# Substitutions in a minibinder against a Corynebacterium NYN domain

The target is an NYN domain-containing protein from Corynebacterium, or possibly one domain of it.

Target sequence: MYSLARTFRTIHFLDIENLCSAAIVTTTQVEDALTDYIRCVGIADTDLVVIAANTTNAPTAYFTAQRMLSARLLPPGRGKDAADLALIEAITSTPNITSFDTVVIGSGDHIFAPTLAHIAAQGVNTIAVSRVDALSTQLRLATHSSIVLPHFTHTRRATVIDITTRKEIA

Starting minibinder: MKKRTDKEFLKIMIEIMKKIGNIDEKLLAELKEQKKKGELTEELFMKFYKDLEEKGRLEEFFKQI

Predicted complex (target, then binder):
């Protein structure tokens, strides 16, 4: 008999630049993106959060993020793809990633699709989180479900889409 | 996962600065003053970040936090 104290465990890998839809982020953009994420996706006290940004954006993104939530802030790299590569490395190097109930990627970028597909094949629930129209088909098909963060015009909660069962209806 | 206070963050920033060496004494004094207050400003973090970036030591700091 398993203990009733077992905690549902989620690990979140966040590409702040992608969630902000910006090459150069501002404090307000980071605040808005993380507020939307927390409201629509949720981050439990027992969850782990890993955040990446490139060297240009890291001071703004990381100062802002560390004030809003508890997270591991990855060493920033140079270039437009540096955050993506850092997150892929973090995901692939996380010991016992299959011990998490859910792995969330906070990006719609197709570069994550092979990595998330590999994790999903190991029996882990996978979620891609992106802005409207920013979710690549490759990543949508590679994950169990997706969450689309609201656009400011409607202030609505994100919609959960189960890509593995309903990919062709949406 | 436990959120760090500004004072805890400033302590790590100061420790890394001292470990790395080639210390910008004016910046270190600013960090120590703000640590006493327990208040980290974005401007101060940007100065610290730039100092580490110029020394090529960003990775060492972010691996510790």
């Amino acid at each position: 008999m398993y203990s009733l104290a077992r905690t549902f465990r989620t690990i979140h890998f966040l590409d702040i630049e992608n969630l902000c839809s910006a090459a150069i982020v501002t404090t307000t953009q980071v605040e808005d993106a993380l507020t939307d994420y927390i409201r629509c996706v949720g981050i439990a006290d027992t969850d782990l959060v890993v955040i990446a940004a490139n060297t240009t954006n890291a001071p703004t993104a990381y100062f802002t993020a560390q004030r809003m939530l508890s997270a591991r802030l990855l060493p920033p790299g140079r270039g437009k793809d540096a955050a993506d590569l850092a997150l892929i490395e973090a995901i692939t190097s996380t010991p016992n990633i299959t011990s998490f109930d859910t792995v969330v990627i906070g990006s719609g970028d197709h570069i994550f699709a092979p990595t998330l597909a590999h994790i999903a094949a190991q029996g882990v629930n996978t979620i891609a989180v992106s802005r409207v129209d920013a979710l690549s088909t490759q990543l949508r098909l590679a994950t169990h479900s997706s969450i689309v963060l609201p656009h400011f015009t409607h202030t609505r909660r994100a919609t959960v889409i189960d890509i593995t069962t309903r990919k062709e209806i949406a | 996962m436990k959120k760090r206070t500004d004072k805890e963050f400033l302590k790590i920033m100061i420790e890394i600065m001292k470990k790395i060496g080639n210390i910008d004494e004016k910046l270190l004094a600013e960090l120590k003053e703000q640590k006493k207050k327990g208040e980290l400003t974005e401007e101060l973090f940007m100065k610290f970040y730039k100092d580490l970036e110029e020394k090529g030591r960003l990775e060492e700091f972010f691996k510790q936090i």

All structures and binding outcomes here are computed predictions, and none has been measured in an experiment.

## The N-terminal loop and helix 1

The first variant changes binder Lys2 to Arg, Lys11 to Glu and Met13 to Gln. It ranks worse than the starting design, which remains the current lead. Position 2 keeps its backbone hydrogen bond to target Ser70, and the two helix 1 positions have no lasting target contact before or after. Farther away, binder Phe62 gains target Leu74, but binder Tyr49 loses its hold on target Thr55, Ala58 and Pro76. The effect may be indirect, and no single substitution can be blamed.

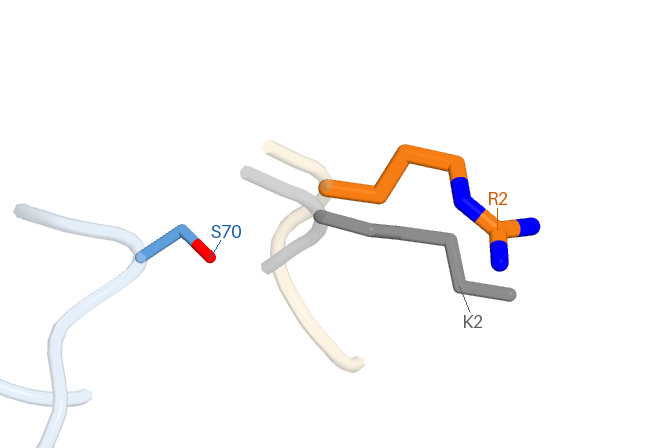
Lys2 to Arg beside target Ser70, with the old side chain in gray, the new one in orange and the target in blue. The close-ups each come from a single predicted structure, whose polar contacts are dashed; some don't hold up in repeat predictions, and the text doesn't count them.

## Helices 3 and 4 and the binder's periphery

Binder Tyr49 to His, in helix 3, is a predicted loss. Tyrosine hydrogen-bonds to the backbone of target Thr55 and lies against Ala58, Pro59 and Pro76, whereas histidine keeps only Pro59. The smaller, more polar ring probably covers this nonpolar patch poorly.

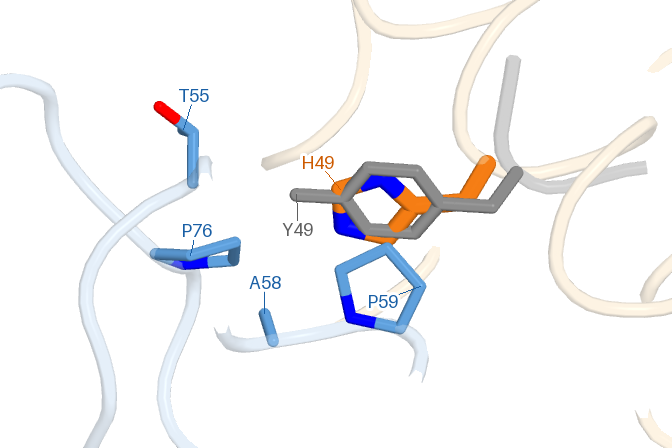
Tyr49 to His, with target Thr55, Ala58, Pro59 and Pro76.

Changing Arg4 to Thr in the binder's N-terminal loop leaves the ranking about level, and Arg4 stays. Either residue only grazes target Gln66, so the long, charged side chain seems to add little.

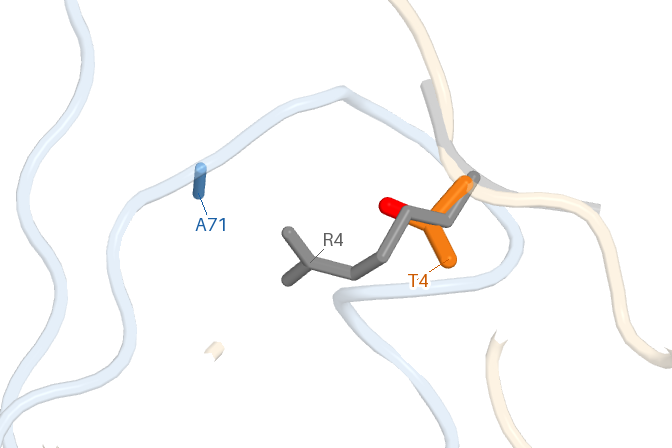
Arg4 to Thr, near target Ala71.

With Glu53 to Arg in helix 3, the binder ranks worse. Both residues just brush target Thr55, while the distant backbone hydrogen bond between binder Met1 and target Asp45 disappears. The local contacts do not explain the loss, though a positive charge may be unwelcome near target Arg78.

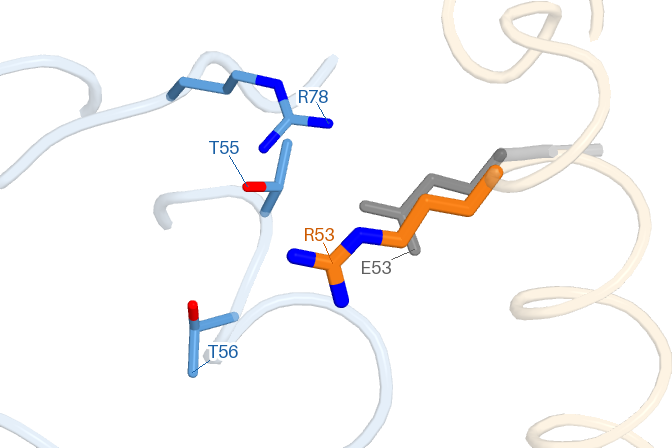
Glu53 to Arg, with target Thr55, Thr56 and Arg78.

Combining binder Tyr49 to Phe, Phe62 to Leu and Ile65 to Tyr gives a large predicted loss. Phe49 keeps the nonpolar contacts and adds target Tyr62, but has no hydroxyl to bond with target Thr55. In helix 4, Leu62 no longer reaches target Pro76, which binder Leu58 now touches. The terminal Tyr65 settles against target Gln66 and Leu73, while the binder's N-terminus loses contacts with target Leu48, Ser70 and Ala71. Removing the ring at position 62 is a plausible cause, but this variant does not isolate it.

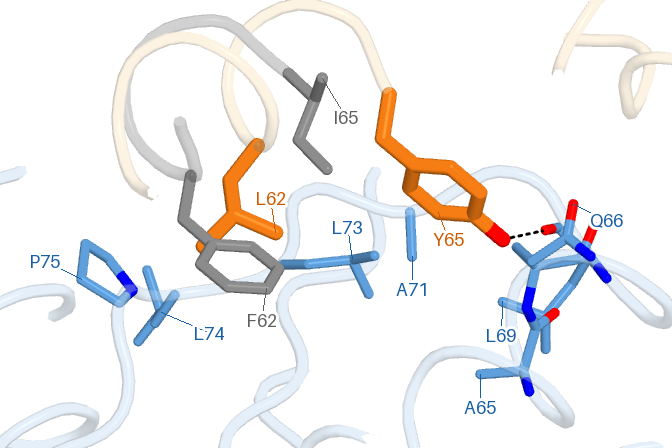
Phe62 to Leu and Ile65 to Tyr, with target residues including Gln66, Leu73, Leu74 and Pro75.

The next variant carries binder Arg4 to Tyr, Thr41 to Phe and Tyr49 to Lys, and it ranks far worse. The binder is modelled in a different position, with Tyr4 at target Gln138 and Lys49 bonding to the backbone of target Arg140, Thr143 and His144. Loop residue 41 loses its slight contact with target Phe63. Losing the aromatic ring at 49 may release the original site, although the other substitutions could contribute.

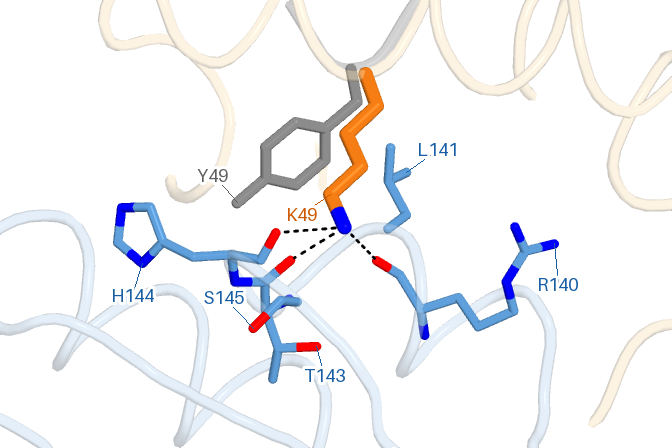
Tyr49 to Lys, with the old binder laid onto the new pose near target Arg140, Leu141, Thr143, His144 and Ser145.

Binder Lys26 to Glu makes no appreciable difference to the ranking and is not kept. This helix 2 position has no persistent target contact with either charge, which probably explains the tolerance.

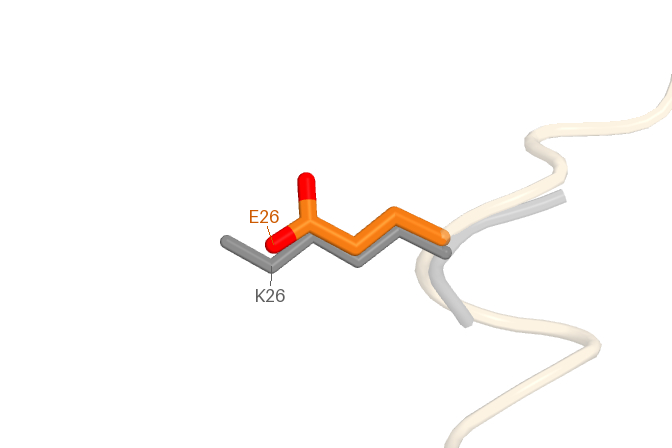
Lys26 to Glu, with no target residue close enough to draw.

## Around target Gln66 and Arg67

Together, binder Lys2 to Arg, Lys3 to Met and Leu40 to Phe rank better, and all three loop substitutions enter the current lead. Arg2 loses the backbone hydrogen bond to target Ser70. Met3 gives up lysine's bond to the target Arg67 backbone and lies along Arg67, Met68 and Leu69, with Met68 a new partner. Phe40 rests on target Phe63 as leucine did, though its backbone bond to Arg67 is absent in this model. Better nonpolar packing may outweigh the lost hydrogen bonds, but the credit belongs to the group.

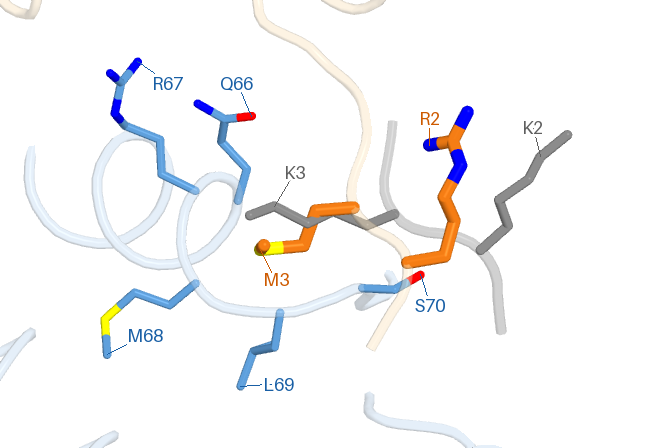
Lys3 to Met and Lys2 to Arg, along target Gln66 through Ser70.

Phe9 to Trp, in binder helix 1, brings a predicted gain and is carried forward. Phenylalanine only leans on target Gln66. Tryptophan keeps that contact, hydrogen-bonds to Gln66 and extends to target Leu73. The indole appears to suit this mixed surface, offering an NH donor to the amide and a broader ring to the leucine.

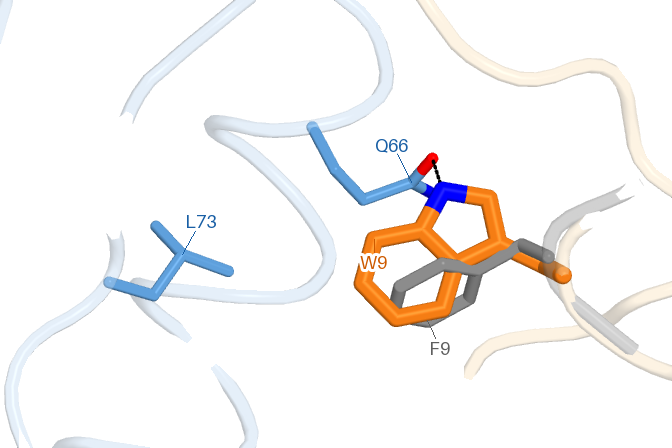
Phe9 to Trp, with target Gln66 and Leu73.

## Helices 3 and 4 along the target's prolines and aromatic rings

Binder Glu53 to Asp ranks about the same as the current lead, so Glu53 stays. Glutamate only skims target Thr55 and Arg78, while aspartate forms a salt bridge with Arg78. An ion pair at the rim may earn little because water competes for both charges.

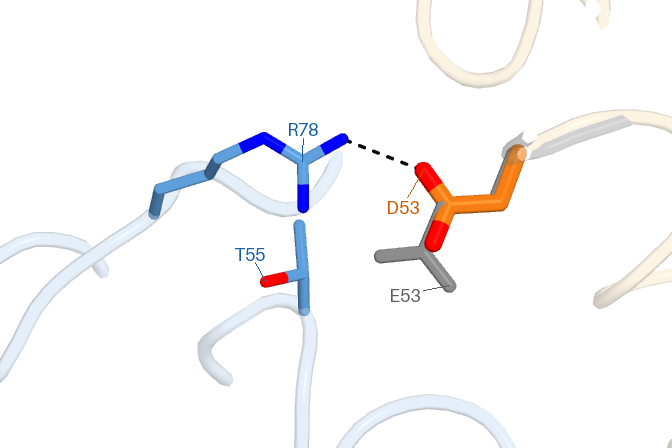
Glu53 to Asp, with target Thr55 and Arg78.

For Phe45 to Tyr in binder helix 3, the predicted loss is large. The ring still sits against target Pro59 and Phe63, but binder Trp9 loses its bond to target Gln66 and its contact with Leu73. The backbone bond from binder Phe40 to target Arg67, present again in the current lead, also goes. The added hydroxyl may fit poorly in a tight, nonpolar space and displace its neighbours.

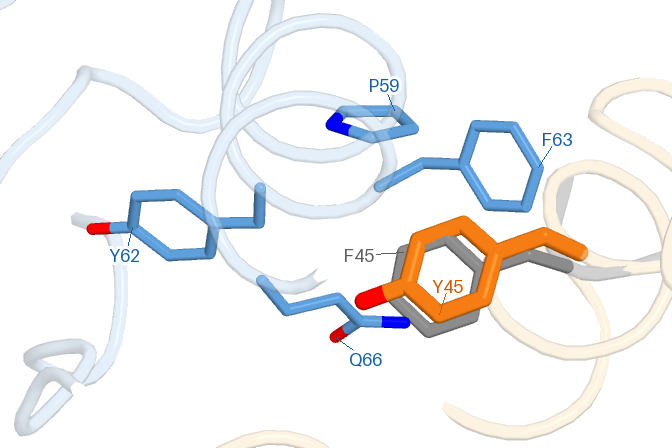
Phe45 to Tyr, with target Pro59, Tyr62, Phe63 and Gln66.

A variant with binder Tyr49 to Phe, Glu59 to Ser and Gln64 to Glu comes out roughly even and is not adopted. Phe49 loses target Thr55 but still covers Ala58, Pro59 and Pro76. In helix 4, Ser59 drops the contact with target Pro75, and position 64 stays off the interface. Binder Phe62 gains target Leu74, and target Leu73 meets binder Ile65 in place of Trp9. The ring at 49 seems to matter more than its hydroxyl, though compensation by the other changes is possible.

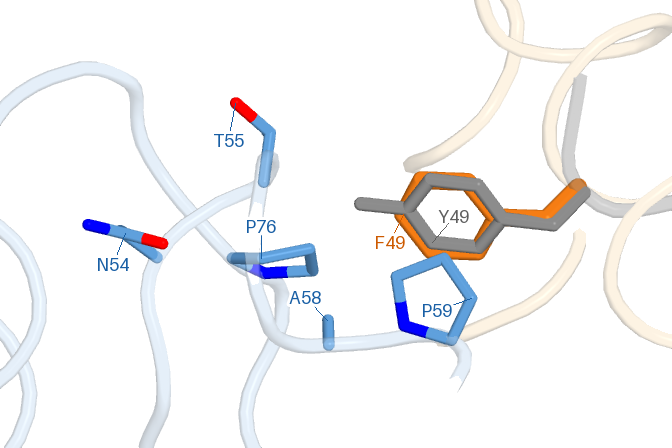
Tyr49 to Phe, with target Asn54, Thr55, Ala58, Pro59 and Pro76.

Trimming binder Met46 to Ala leaves the ranking essentially unchanged, and the current lead keeps methionine. Most of this helix 3 residue's contact with target Pro59 vanishes, suggesting that it is dispensable while binder Phe45 and Tyr49 cover the same proline.

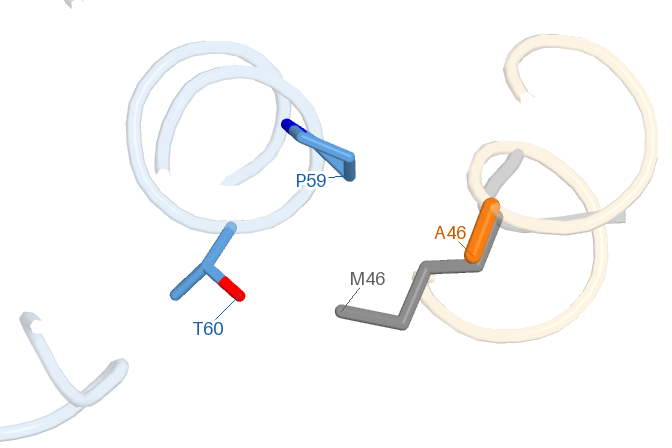
Met46 to Ala, with target Pro59 and Thr60.

Binder Met46 to Leu, Leu58 to Asn and Phe62 to Trp together rank far worse. In the current lead, Met46 touches target Pro59, Leu58 grazes target Thr55 and Pro76, and Phe62 nestles among target Tyr62, Leu73, Pro75 and Pro76. The variant cannot be placed reliably, so there are no new contacts to interpret. An oversized ring at 62 or a polar residue at 58 could be responsible.

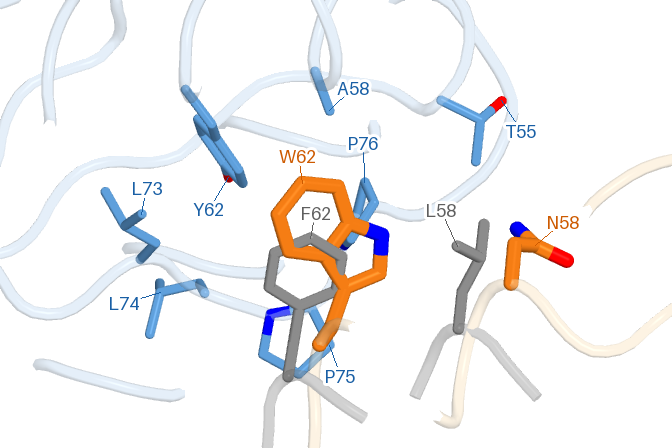
Phe62 to Trp and Leu58 to Asn, with target residues including Thr55, Tyr62, Leu73, Pro75 and Pro76.

Glu42 to Thr, at the start of binder helix 3, produces a large predicted loss. Glutamate hydrogen-bonds to target Thr27 and Thr60 and lies against Phe63. With threonine, the binder's placement becomes uncertain. The short, branched side chain presumably cannot span the distance to those hydroxyls.

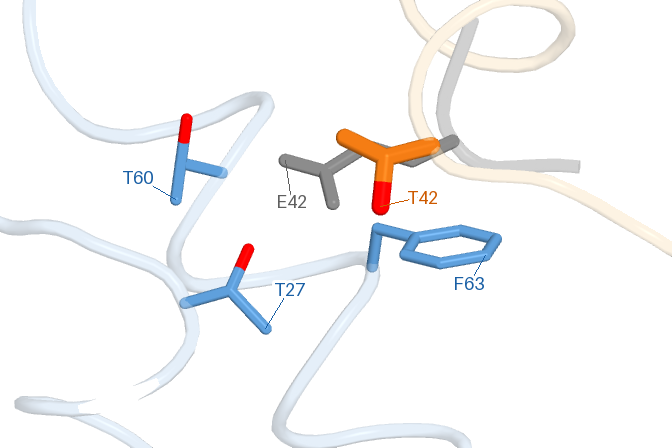
Glu42 to Thr, with target Thr27, Thr60 and Phe63.

On its own, binder Phe62 to Val ranks far worse. Phenylalanine spans target Tyr62, Leu73, Pro75 and Pro76, and no dependable arrangement of the complex emerges with valine. Since valine is also hydrophobic, the ring's size and flat shape are probably what this site favors.

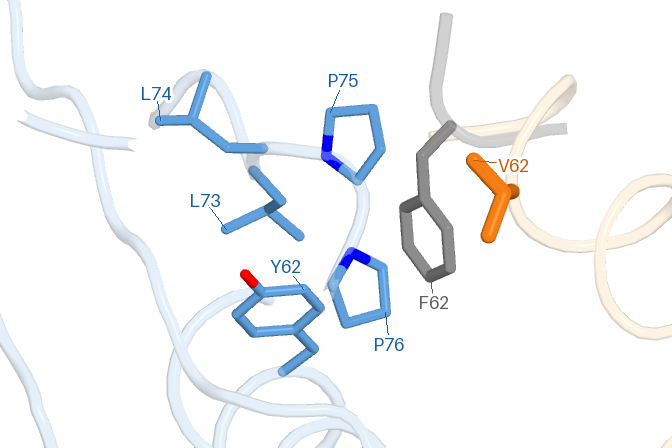
Phe62 to Val, with target Tyr62 and Leu73 through Pro76.

Changing binder Glu53 to Pro is a large predicted loss. The faint contacts with target Thr55 and Arg78 disappear, and binder Leu58 moves against target Pro76. These shifts seem too small to account for the result. More likely, proline distorts helix 3, since it has no backbone NH for helical hydrogen bonding.

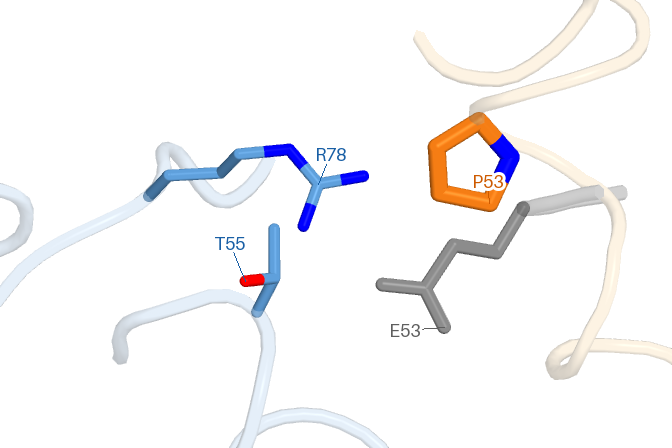
Glu53 to Pro, with target Thr55 and Arg78.

## The whole interface

The best design overall combines Lys2 to Arg, Lys3 to Met, Phe9 to Trp and Leu40 to Phe. It ranks far better than the start, and its interface is predicted with confidence.

Final minibinder: MRMRTDKEWLKIMIEIMKKIGNIDEKLLAELKEQKKKGEFTEELFMKFYKDLEEKGRLEEFFKQI

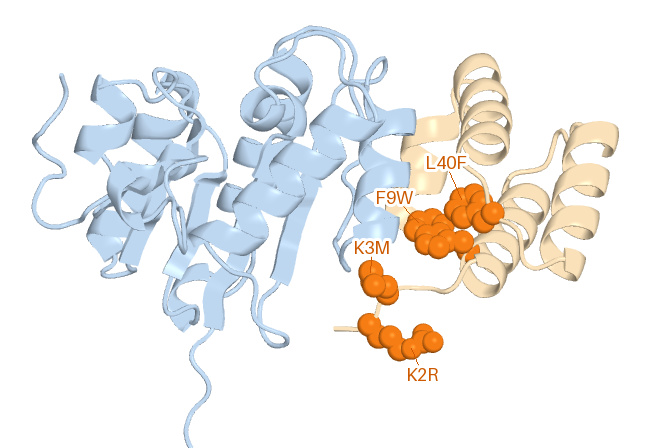
The final complex, with the target in pale blue, the binder in pale orange and the side chains that differ from the start as orange spheres.

The predictions favor a binder that lays well-fitted aromatic rings over the target's prolines and neighbouring nonpolar residues. That means Phe45 against target Pro59 and Phe63, Phe62 against target Tyr62, Leu73, Pro75 and Pro76, and Tyr49, or possibly phenylalanine, over target Ala58, Pro59 and Pro76.

They also favor hydrogen-bonding side chains with enough reach: binder Glu42 for target Thr27 and Thr60, and binder Trp9 for target Gln66, with its ring on Leu73. Binder Arg2, Met3 and Phe40 are supported only as a set. The final model also includes a backbone bond from binder Met1 to target Asp45 and a salt bridge from binder Asp6 to target Arg67, but no variant changes those positions.

Binder positions 4, 26 and 46 tolerate the single substitutions tried, and position 53 accepts either acidic residue. The predictions disfavor a hydroxyl on the ring at 45, histidine at 49, a small side chain at 62, threonine at 42, and arginine or proline at 53.